The target is an ERCC4 domain-containing protein from Eggerthellaceae.

Target sequence: MALTIIEDTRQQAGKHEAKREWWEREGVAVVRSKLAFGDYALPPAASVDTKMSIAELAMDIDQQHERFRAECAGARDAGCRLVILVENDDGVRDLAGLAAWRESDGQFAARKRAVRRLDGSRLAKACMTMQRRYGVRFEFCAPGEAARRVVEILTEEGRHGRIDA

Starting binder sequence: MTKEEYLELLEELEDELIKKFDISDFEKLKSDASLKRLFKYGMDVFDKRFKHLLGEEFTEEEVKALVKWIIYNIAALLND

Here is the predicted structure of the unmutated complex.
């Protein structure tokens, strides 16, 4: 039967068409509404916040820390399972892979004003700390997998339950 | 549940709950009578307009979680 998910209105309309096309083909309806937690939601169960790269994840952890923490804490307080889905072309599939991840010369050069390479071990440790403190989960996928993983994450507990029926 | 039913549920609950928010709710929602007041009102709206979904699309606990989620979503957005 048809599934409807919410996309946050701050997701720019022209930037996420591949996901919307995949959802349309799979019969997933999308409505747009303002979300406090995550880019995609299936209330009340879950929200997914997507990062388009490991560098974006690092920005949230290092430079946007207060805002990112507030989002995670808010989702926890609301009783909502928040998953941070990190899209990457680096083959990183989990936190162990992130811990071993090494920023390439090209990736470093592309981060203007960066003076140090990102440290995968430190990032993975920070993610694990946030998981313990806020109950959020960090997941990783290739960009082409993201639309499918968003739906799978949002429906995980309800996949065989009432919301999925 | 159809797309239209889902939209109606979310929009109606949000619209009704927003009408009951005041300035003090932005700062003290989590540990205050404000949360209890808003939650009771949201549950009353659900019971009045969407009770047919109980046991079909949502368990009782899921309805409580949904109303709570909407309250926190509104509160967080209004505090931005």

All structures and binding effects described here are inferred by computation, not measured.

## Mutant 1

Swapping the binder's glutamate 14 to alanine, tryptophan 69 to valine and leucine 77 to glutamate gives a predicted loss against the starting design. Originally, Trp69 in helix 4 rests against the target's Leu35, Pro43, Pro44 and Cys80, Leu77 meets target Lys34 and Ala36, and Glu14 in helix 1 grazes target Ser33. The mutant cannot be placed reliably, so lost nonpolar packing is only a plausible cause.

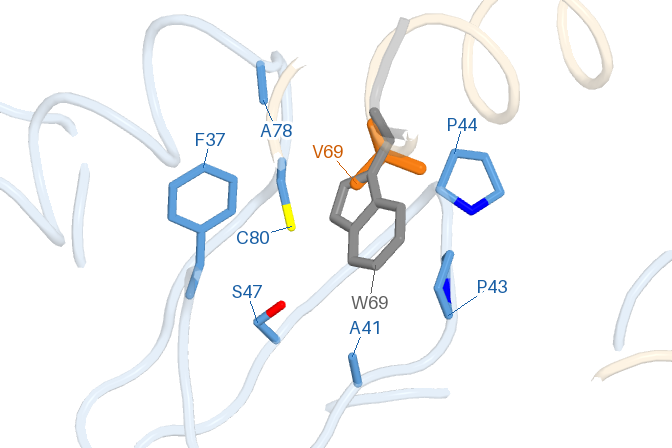
Tryptophan 69 to valine, overlaid on the earlier pose, with the old side chain gray, the new one orange and target residues, including Pro43, Pro44 and Cys80, blue. Dashes in these pictures mark polar contacts in a single prediction; a bond that most other predictions lack is treated as absent in the text.

## Mutant 2

With glutamate 14 changed to aspartate and leucine 77 to isoleucine, the modelled interaction gets much weaker. Both swaps are conservative, yet no dependable binding position emerges. Isoleucine branches nearer the backbone and may fit target Lys34 and Ala36 less well, although the shorter acid at binder position 14 could also contribute.

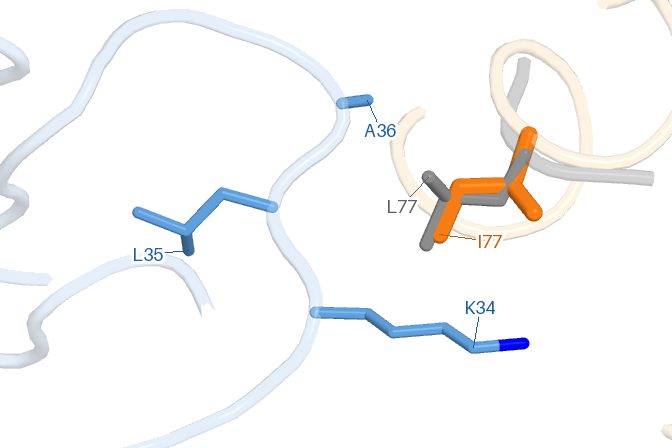
Leucine 77 to isoleucine beside target Lys34, Leu35 and Ala36.

## Mutant 3

A large predicted loss follows the swaps of asparagine 73 to glutamine and alanine 76 to glutamate. In helix 4 of the current lead, Asn73 hydrogen-bonds to the target backbone at Lys34 and Ala36, while Ala76 lies against target Phe37. The mutant's placement is uncertain, but a longer amide could overshoot those backbone groups, and a carboxylate is an unlikely partner for a nonpolar ring.

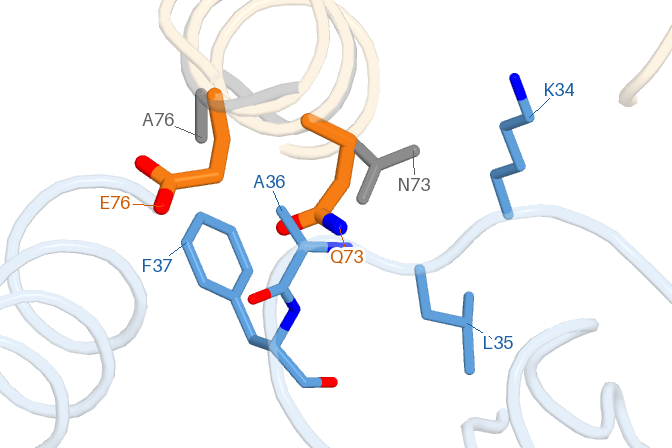
Asparagine 73 to glutamine and alanine 76 to glutamate, overlaid on the earlier pose near target Lys34, Ala36 and Phe37.

## Mutant 4

Changing tyrosine 6 to serine and aspartate 80 to lysine greatly weakens the modelled interaction and leaves the complex poorly defined. Serine probably cannot replace the ring that helix 1 lays against target Thr4 and Ile6. The binder's terminal Asp80 only brushes target Arg10, though lysine there might introduce repulsion.

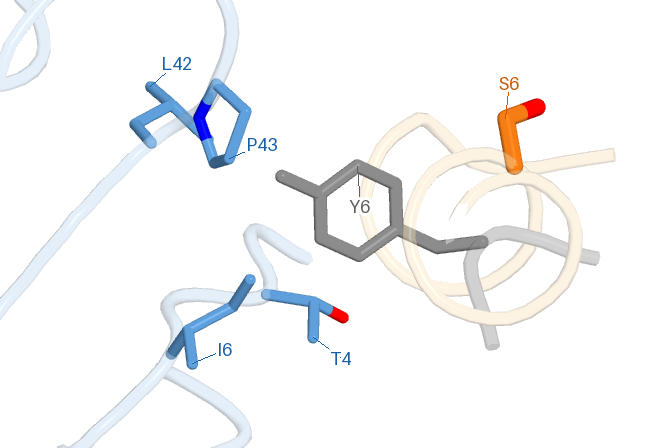
Tyrosine 6 to serine, overlaid on the earlier pose near target Thr4 and Ile6.

## Mutant 5

Glutamate 14 to lysine, leucine 66 to lysine and tryptophan 69 to phenylalanine together produce a large predicted loss. The current lead covers target Pro43 and Pro44 with both Leu66 and Trp69. A charge and a smaller ring may suit this nonpolar patch poorly, but the mutant yields no trustworthy arrangement in which to check.

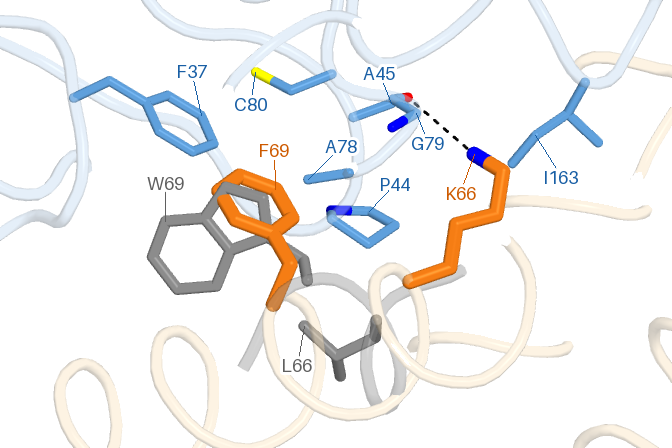
Tryptophan 69 to phenylalanine and leucine 66 to lysine, with target Phe37, Pro44 and Cys80.

## Mutant 6

When tyrosine 6 goes to proline and asparagine 73 to aspartate, the modelled interaction becomes far weaker, with no settled orientation. Proline removes the aromatic contact with target Thr4 and Ile6 and may distort helix 1. Aspartate matches asparagine in size, but its charged side chain cannot donate a hydrogen bond to the target backbone.

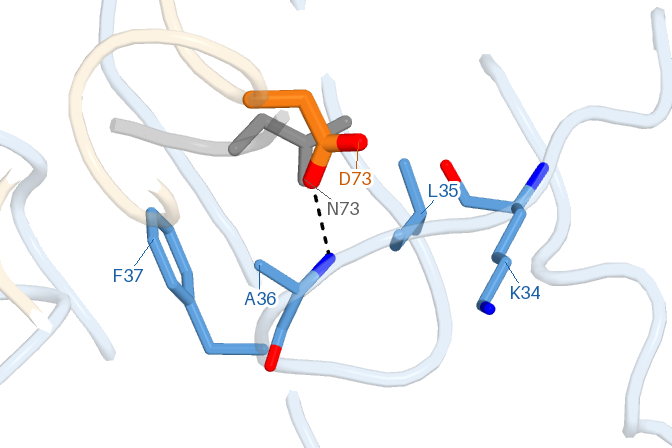
Asparagine 73 to aspartate beside target Lys34, Leu35, Ala36 and Phe37.

## Mutant 7

Swapping leucine 7 to arginine and aspartate 80 to glutamine brings a predicted gain, and this mutant becomes the current lead. Arg7 in helix 1 lies against target Val31 as leucine did, presumably through its hydrocarbon stem, and Gln80 keeps the faint contact with target Arg10. These unchanged contacts do not explain the gain.

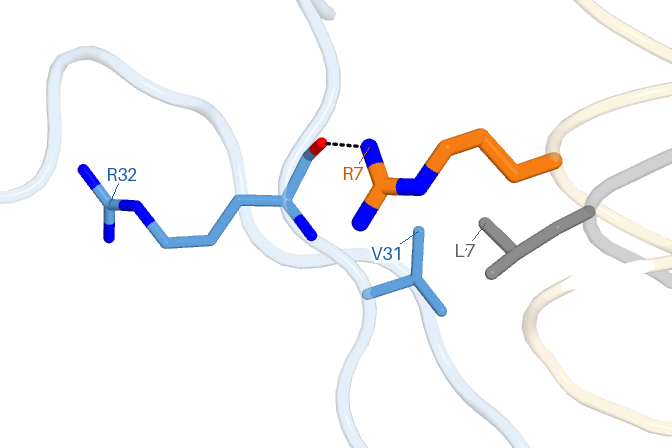
Leucine 7 to arginine beside target Val31 and Arg32.

## Mutant 8

Tyrosine 6 to serine, paired with asparagine 73 to glycine, causes a large predicted loss against the new lead. The binder gives up both the ring against target Thr4 and Ile6 and the amide bonded to target Lys34 and Ala36. Either could account for its failure to dock convincingly, and glycine may also loosen helix 4.

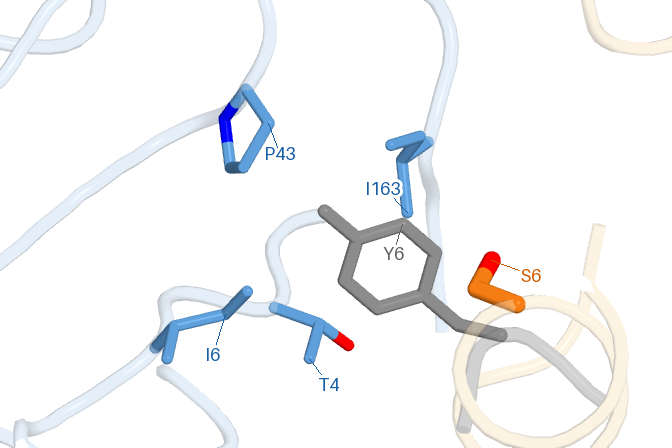
Tyrosine 6 to serine, overlaid on the earlier pose near target Thr4, Ile6 and Pro43.

## Mutant 9

The single swap of isoleucine 18 to threonine makes the modelled interaction stronger and is carried forward. Neither side chain at this helix 1 position touches the target consistently. The gain belongs to this swap, but the contacts offer no mechanism.

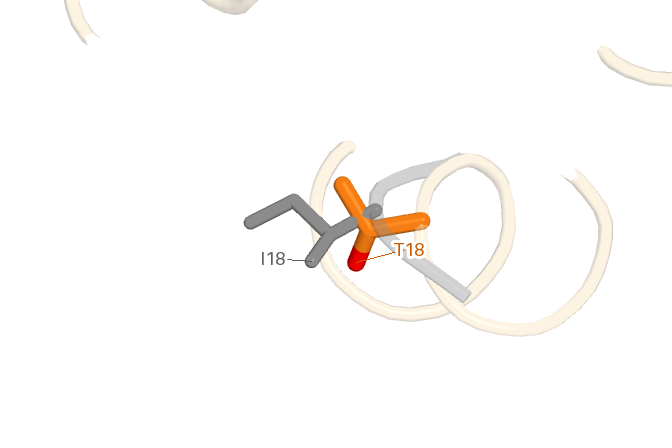
Isoleucine 18 to threonine, with no target residue near enough to draw.

## Mutant 10

Changing glutamate 16 to glutamine leaves predicted binding essentially level, and the current lead keeps its glutamate. This helix 1 position has no lasting target contact before or after, which may be why its charge matters little.

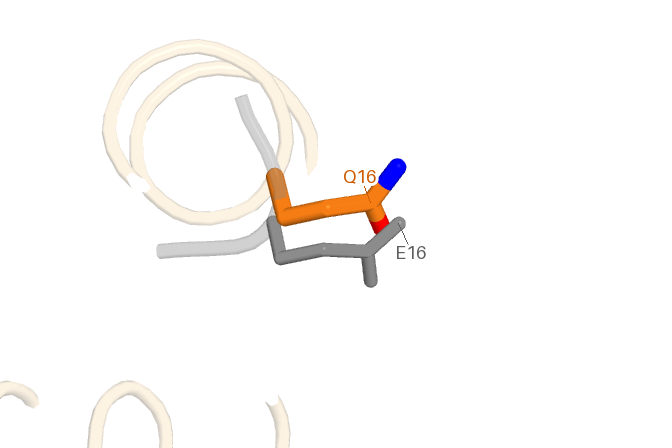
Glutamate 16 to glutamine, with no target residue within drawing range.

## Mutant 11

Lysine 3 to phenylalanine, phenylalanine 58 to arginine and glutamate 62 to valine give a large predicted loss. In the current lead, Lys3 of helix 1 lies along target Ala29, Val30 and Val31, while Glu62 of helix 4 skims target Pro44, Gly158 and Arg162. The binder's loop residue Phe58 has no regular target partner but might support the fold. Without a reliable mutant complex, the cause stays open.

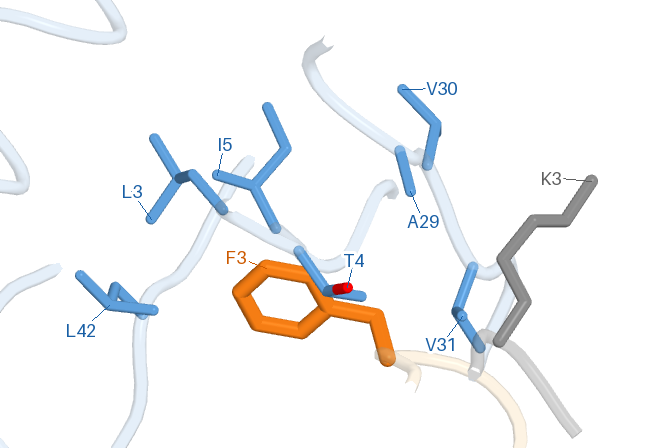
Lysine 3 to phenylalanine, overlaid on the earlier pose near target Ala29, Val30 and Val31.

## Mutant 12

The modelled interaction is much weaker after swapping methionine 1 to leucine, lysine 3 to methionine and glutamate 57 to arginine. Binder loop positions 1 and 57 lose their light contacts with target Thr4 and Arg162, respectively. Met3 keeps target Val31 but trades Ala29 and Val30 for Thr4 and Ile6. Nearby in the binder, Tyr6 leaves target Thr4 and gains Pro43, Arg7 loses target Val31, and Leu10 loses target Ile6. Together these changes suggest that helix 1 shifts into a poorer fit.

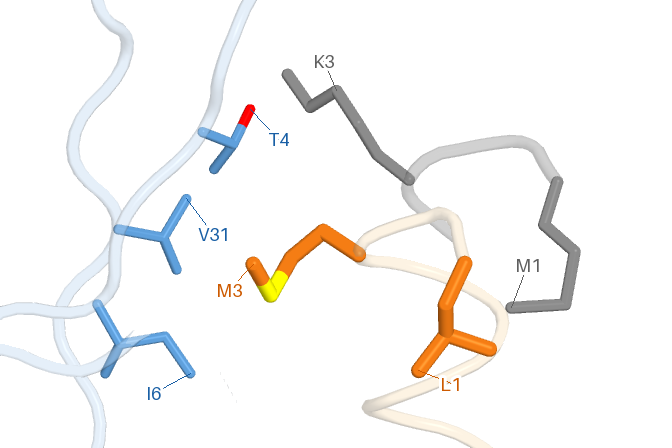
Lysine 3 to methionine and methionine 1 to leucine near target Thr4, Ile6 and Val31, with the old binder overlaid on the new pose.

## Mutant 13

Combining tyrosine 6 to phenylalanine, leucine 66 to alanine and tyrosine 72 to arginine leads to a large predicted loss and an unresolved binding position. Phenylalanine retains a ring for target Thr4 and Ile6 but lacks the hydroxyl. Alanine offers less surface to target Pro43 and Pro44, and arginine replaces the helix 4 ring that rests on target Asp77 and Ala78. Any of these could contribute.

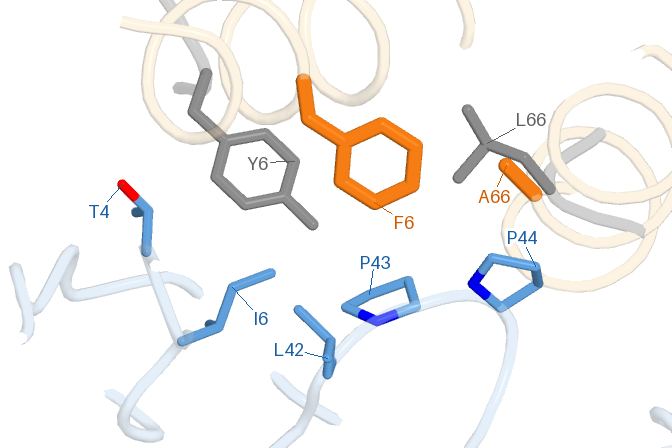
Tyrosine 6 to phenylalanine and leucine 66 to alanine, overlaid on the earlier pose near target Thr4, Ile6, Pro43 and Pro44.

## Mutant 14

Swapping phenylalanine 58 to aspartate, leucine 66 to asparagine and tyrosine 72 to aspartate sharply weakens the modelled interaction. No credible complex results. Judging from the current lead, Asn66 would bring a polar group to the target's prolines, and Asp72 could repel target Asp77. Any effect of binder position 58 is probably indirect.

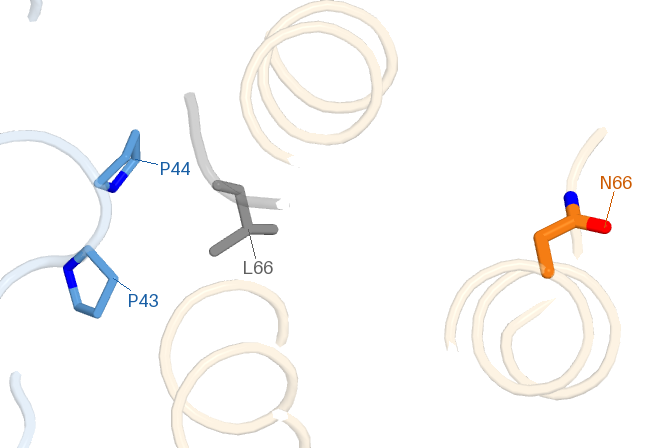
Leucine 66 to asparagine, overlaid on the earlier pose beside target Pro43 and Pro44.

## Mutant 15

Returning arginine 7 to leucine while changing the binder's leucine 35 to phenylalanine gives a predicted loss. Position 7 still meets target Val31, and position 35 in helix 3 still lacks a stable target contact, but binder Leu66 slips off target Pro44. The result fits a preference for Arg7, although the bulkier Phe35 might instead disturb the binder's helices.

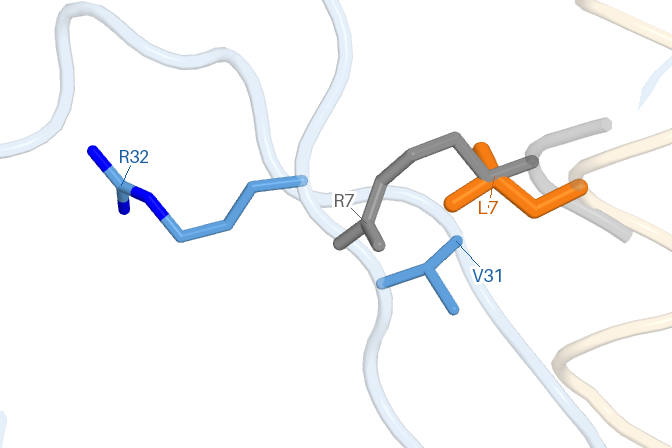
Arginine 7 to leucine beside target Val31 and Arg32.

## Mutant 16

On its own, glutamate 56 to lysine makes the modelled interaction weaker. This binder loop glutamate lightly touches target Arg162, whereas lysine holds no persistent contact. Reversing the charge plausibly removes an attraction at the edge of the interface.

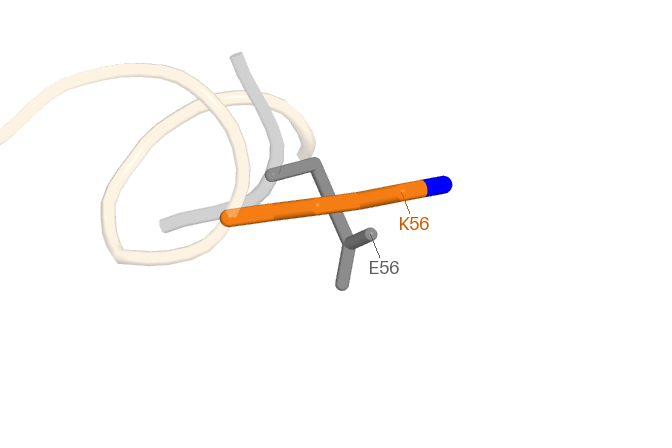
Glutamate 56 to lysine, with no target residue close enough to show.

## Mutant 17

Lysine 3 to proline, leucine 10 to isoleucine and lysine 51 to glycine yield a predicted gain, and all are kept. Pro3 retains only target Ala29, Ile10 merely grazes target Ile6 and Pro43 where leucine sat against Ile6, and position 51 in helix 3 remains without a steady partner.

Polar contacts appear elsewhere: binder Tyr6 hydrogen-bonds to the backbone of target Pro43, binder Glu11 hydrogen-bonds to target Ser33, and Lys30 in helix 2 forms a salt bridge with target Asp77. Proline is often tolerated at the start of a helix, and a small repositioning may allow these bonds, but no single swap can be credited.

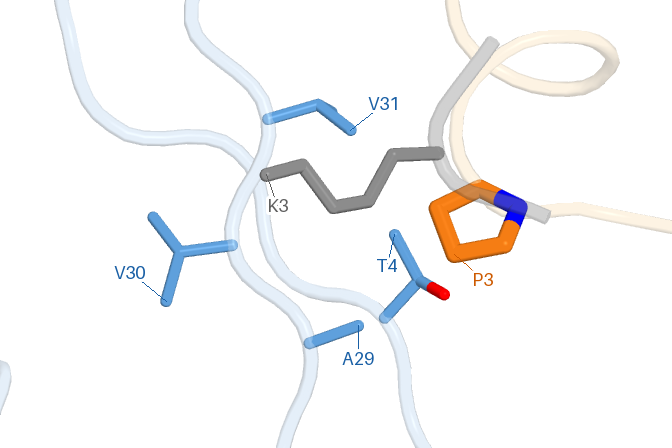
Lysine 3 to proline, with target Thr4, Ala29, Val30 and Val31.

## The final design and the target's preferences

Mutant 17 is the best design overall, with a large predicted gain over the start. It carries leucine 7 to arginine, aspartate 80 to glutamine, isoleucine 18 to threonine, lysine 3 to proline, leucine 10 to isoleucine and lysine 51 to glycine.

Final binder sequence: MTPEEYRELIEELEDELTKKFDISDFEKLKSDASLKRLFKYGMDVFDKRFGHLLGEEFTEEEVKALVKWIIYNIAALLNQ

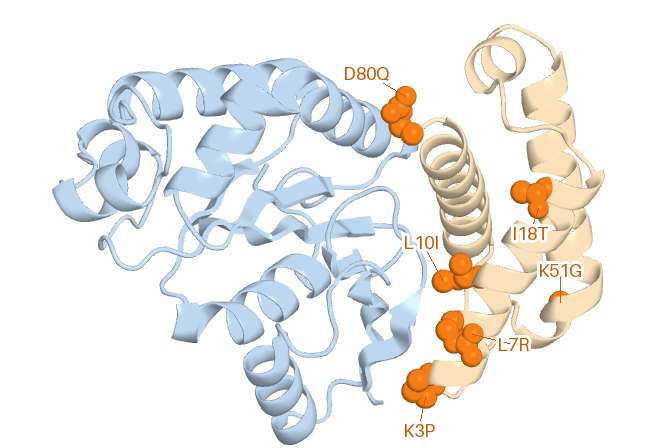
The final complex, with the target pale blue, the binder pale orange and side chains that differ from the start as orange spheres.

The predictions favor keeping the binder's largely nonpolar helix 4 face. Ala65, Leu66 and the broad ring of Trp69 cover the target patch around Pro43 and Pro44. Aromatic Tyr72 and small Ala76 meet target Phe37, Lys68 reaches target Ala78 and the Asp77 backbone, and Leu77 rests on target Lys34 and Ala36, whose backbone pairs with the short amide of binder Asn73.

On helix 1, they favor tyrosine at position 6, for both packing and hydrogen bonding, with Pro3 and Arg7 against target Ala29 and Val31. Polar partners complete the preferred surface: Glu11 for target Ser33, Lys30 for target Asp77 and Glu56 near target Arg162. Binder Thr18 is also favored, for reasons the contacts leave unclear.

The predictions argue against lysine at binder position 56 and against shrinking, charging or reshaping positions 6, 66, 69, 72, 73, 76 and 77. Because those positions change only alongside other swaps, that caution is firmer for the group than for any one residue.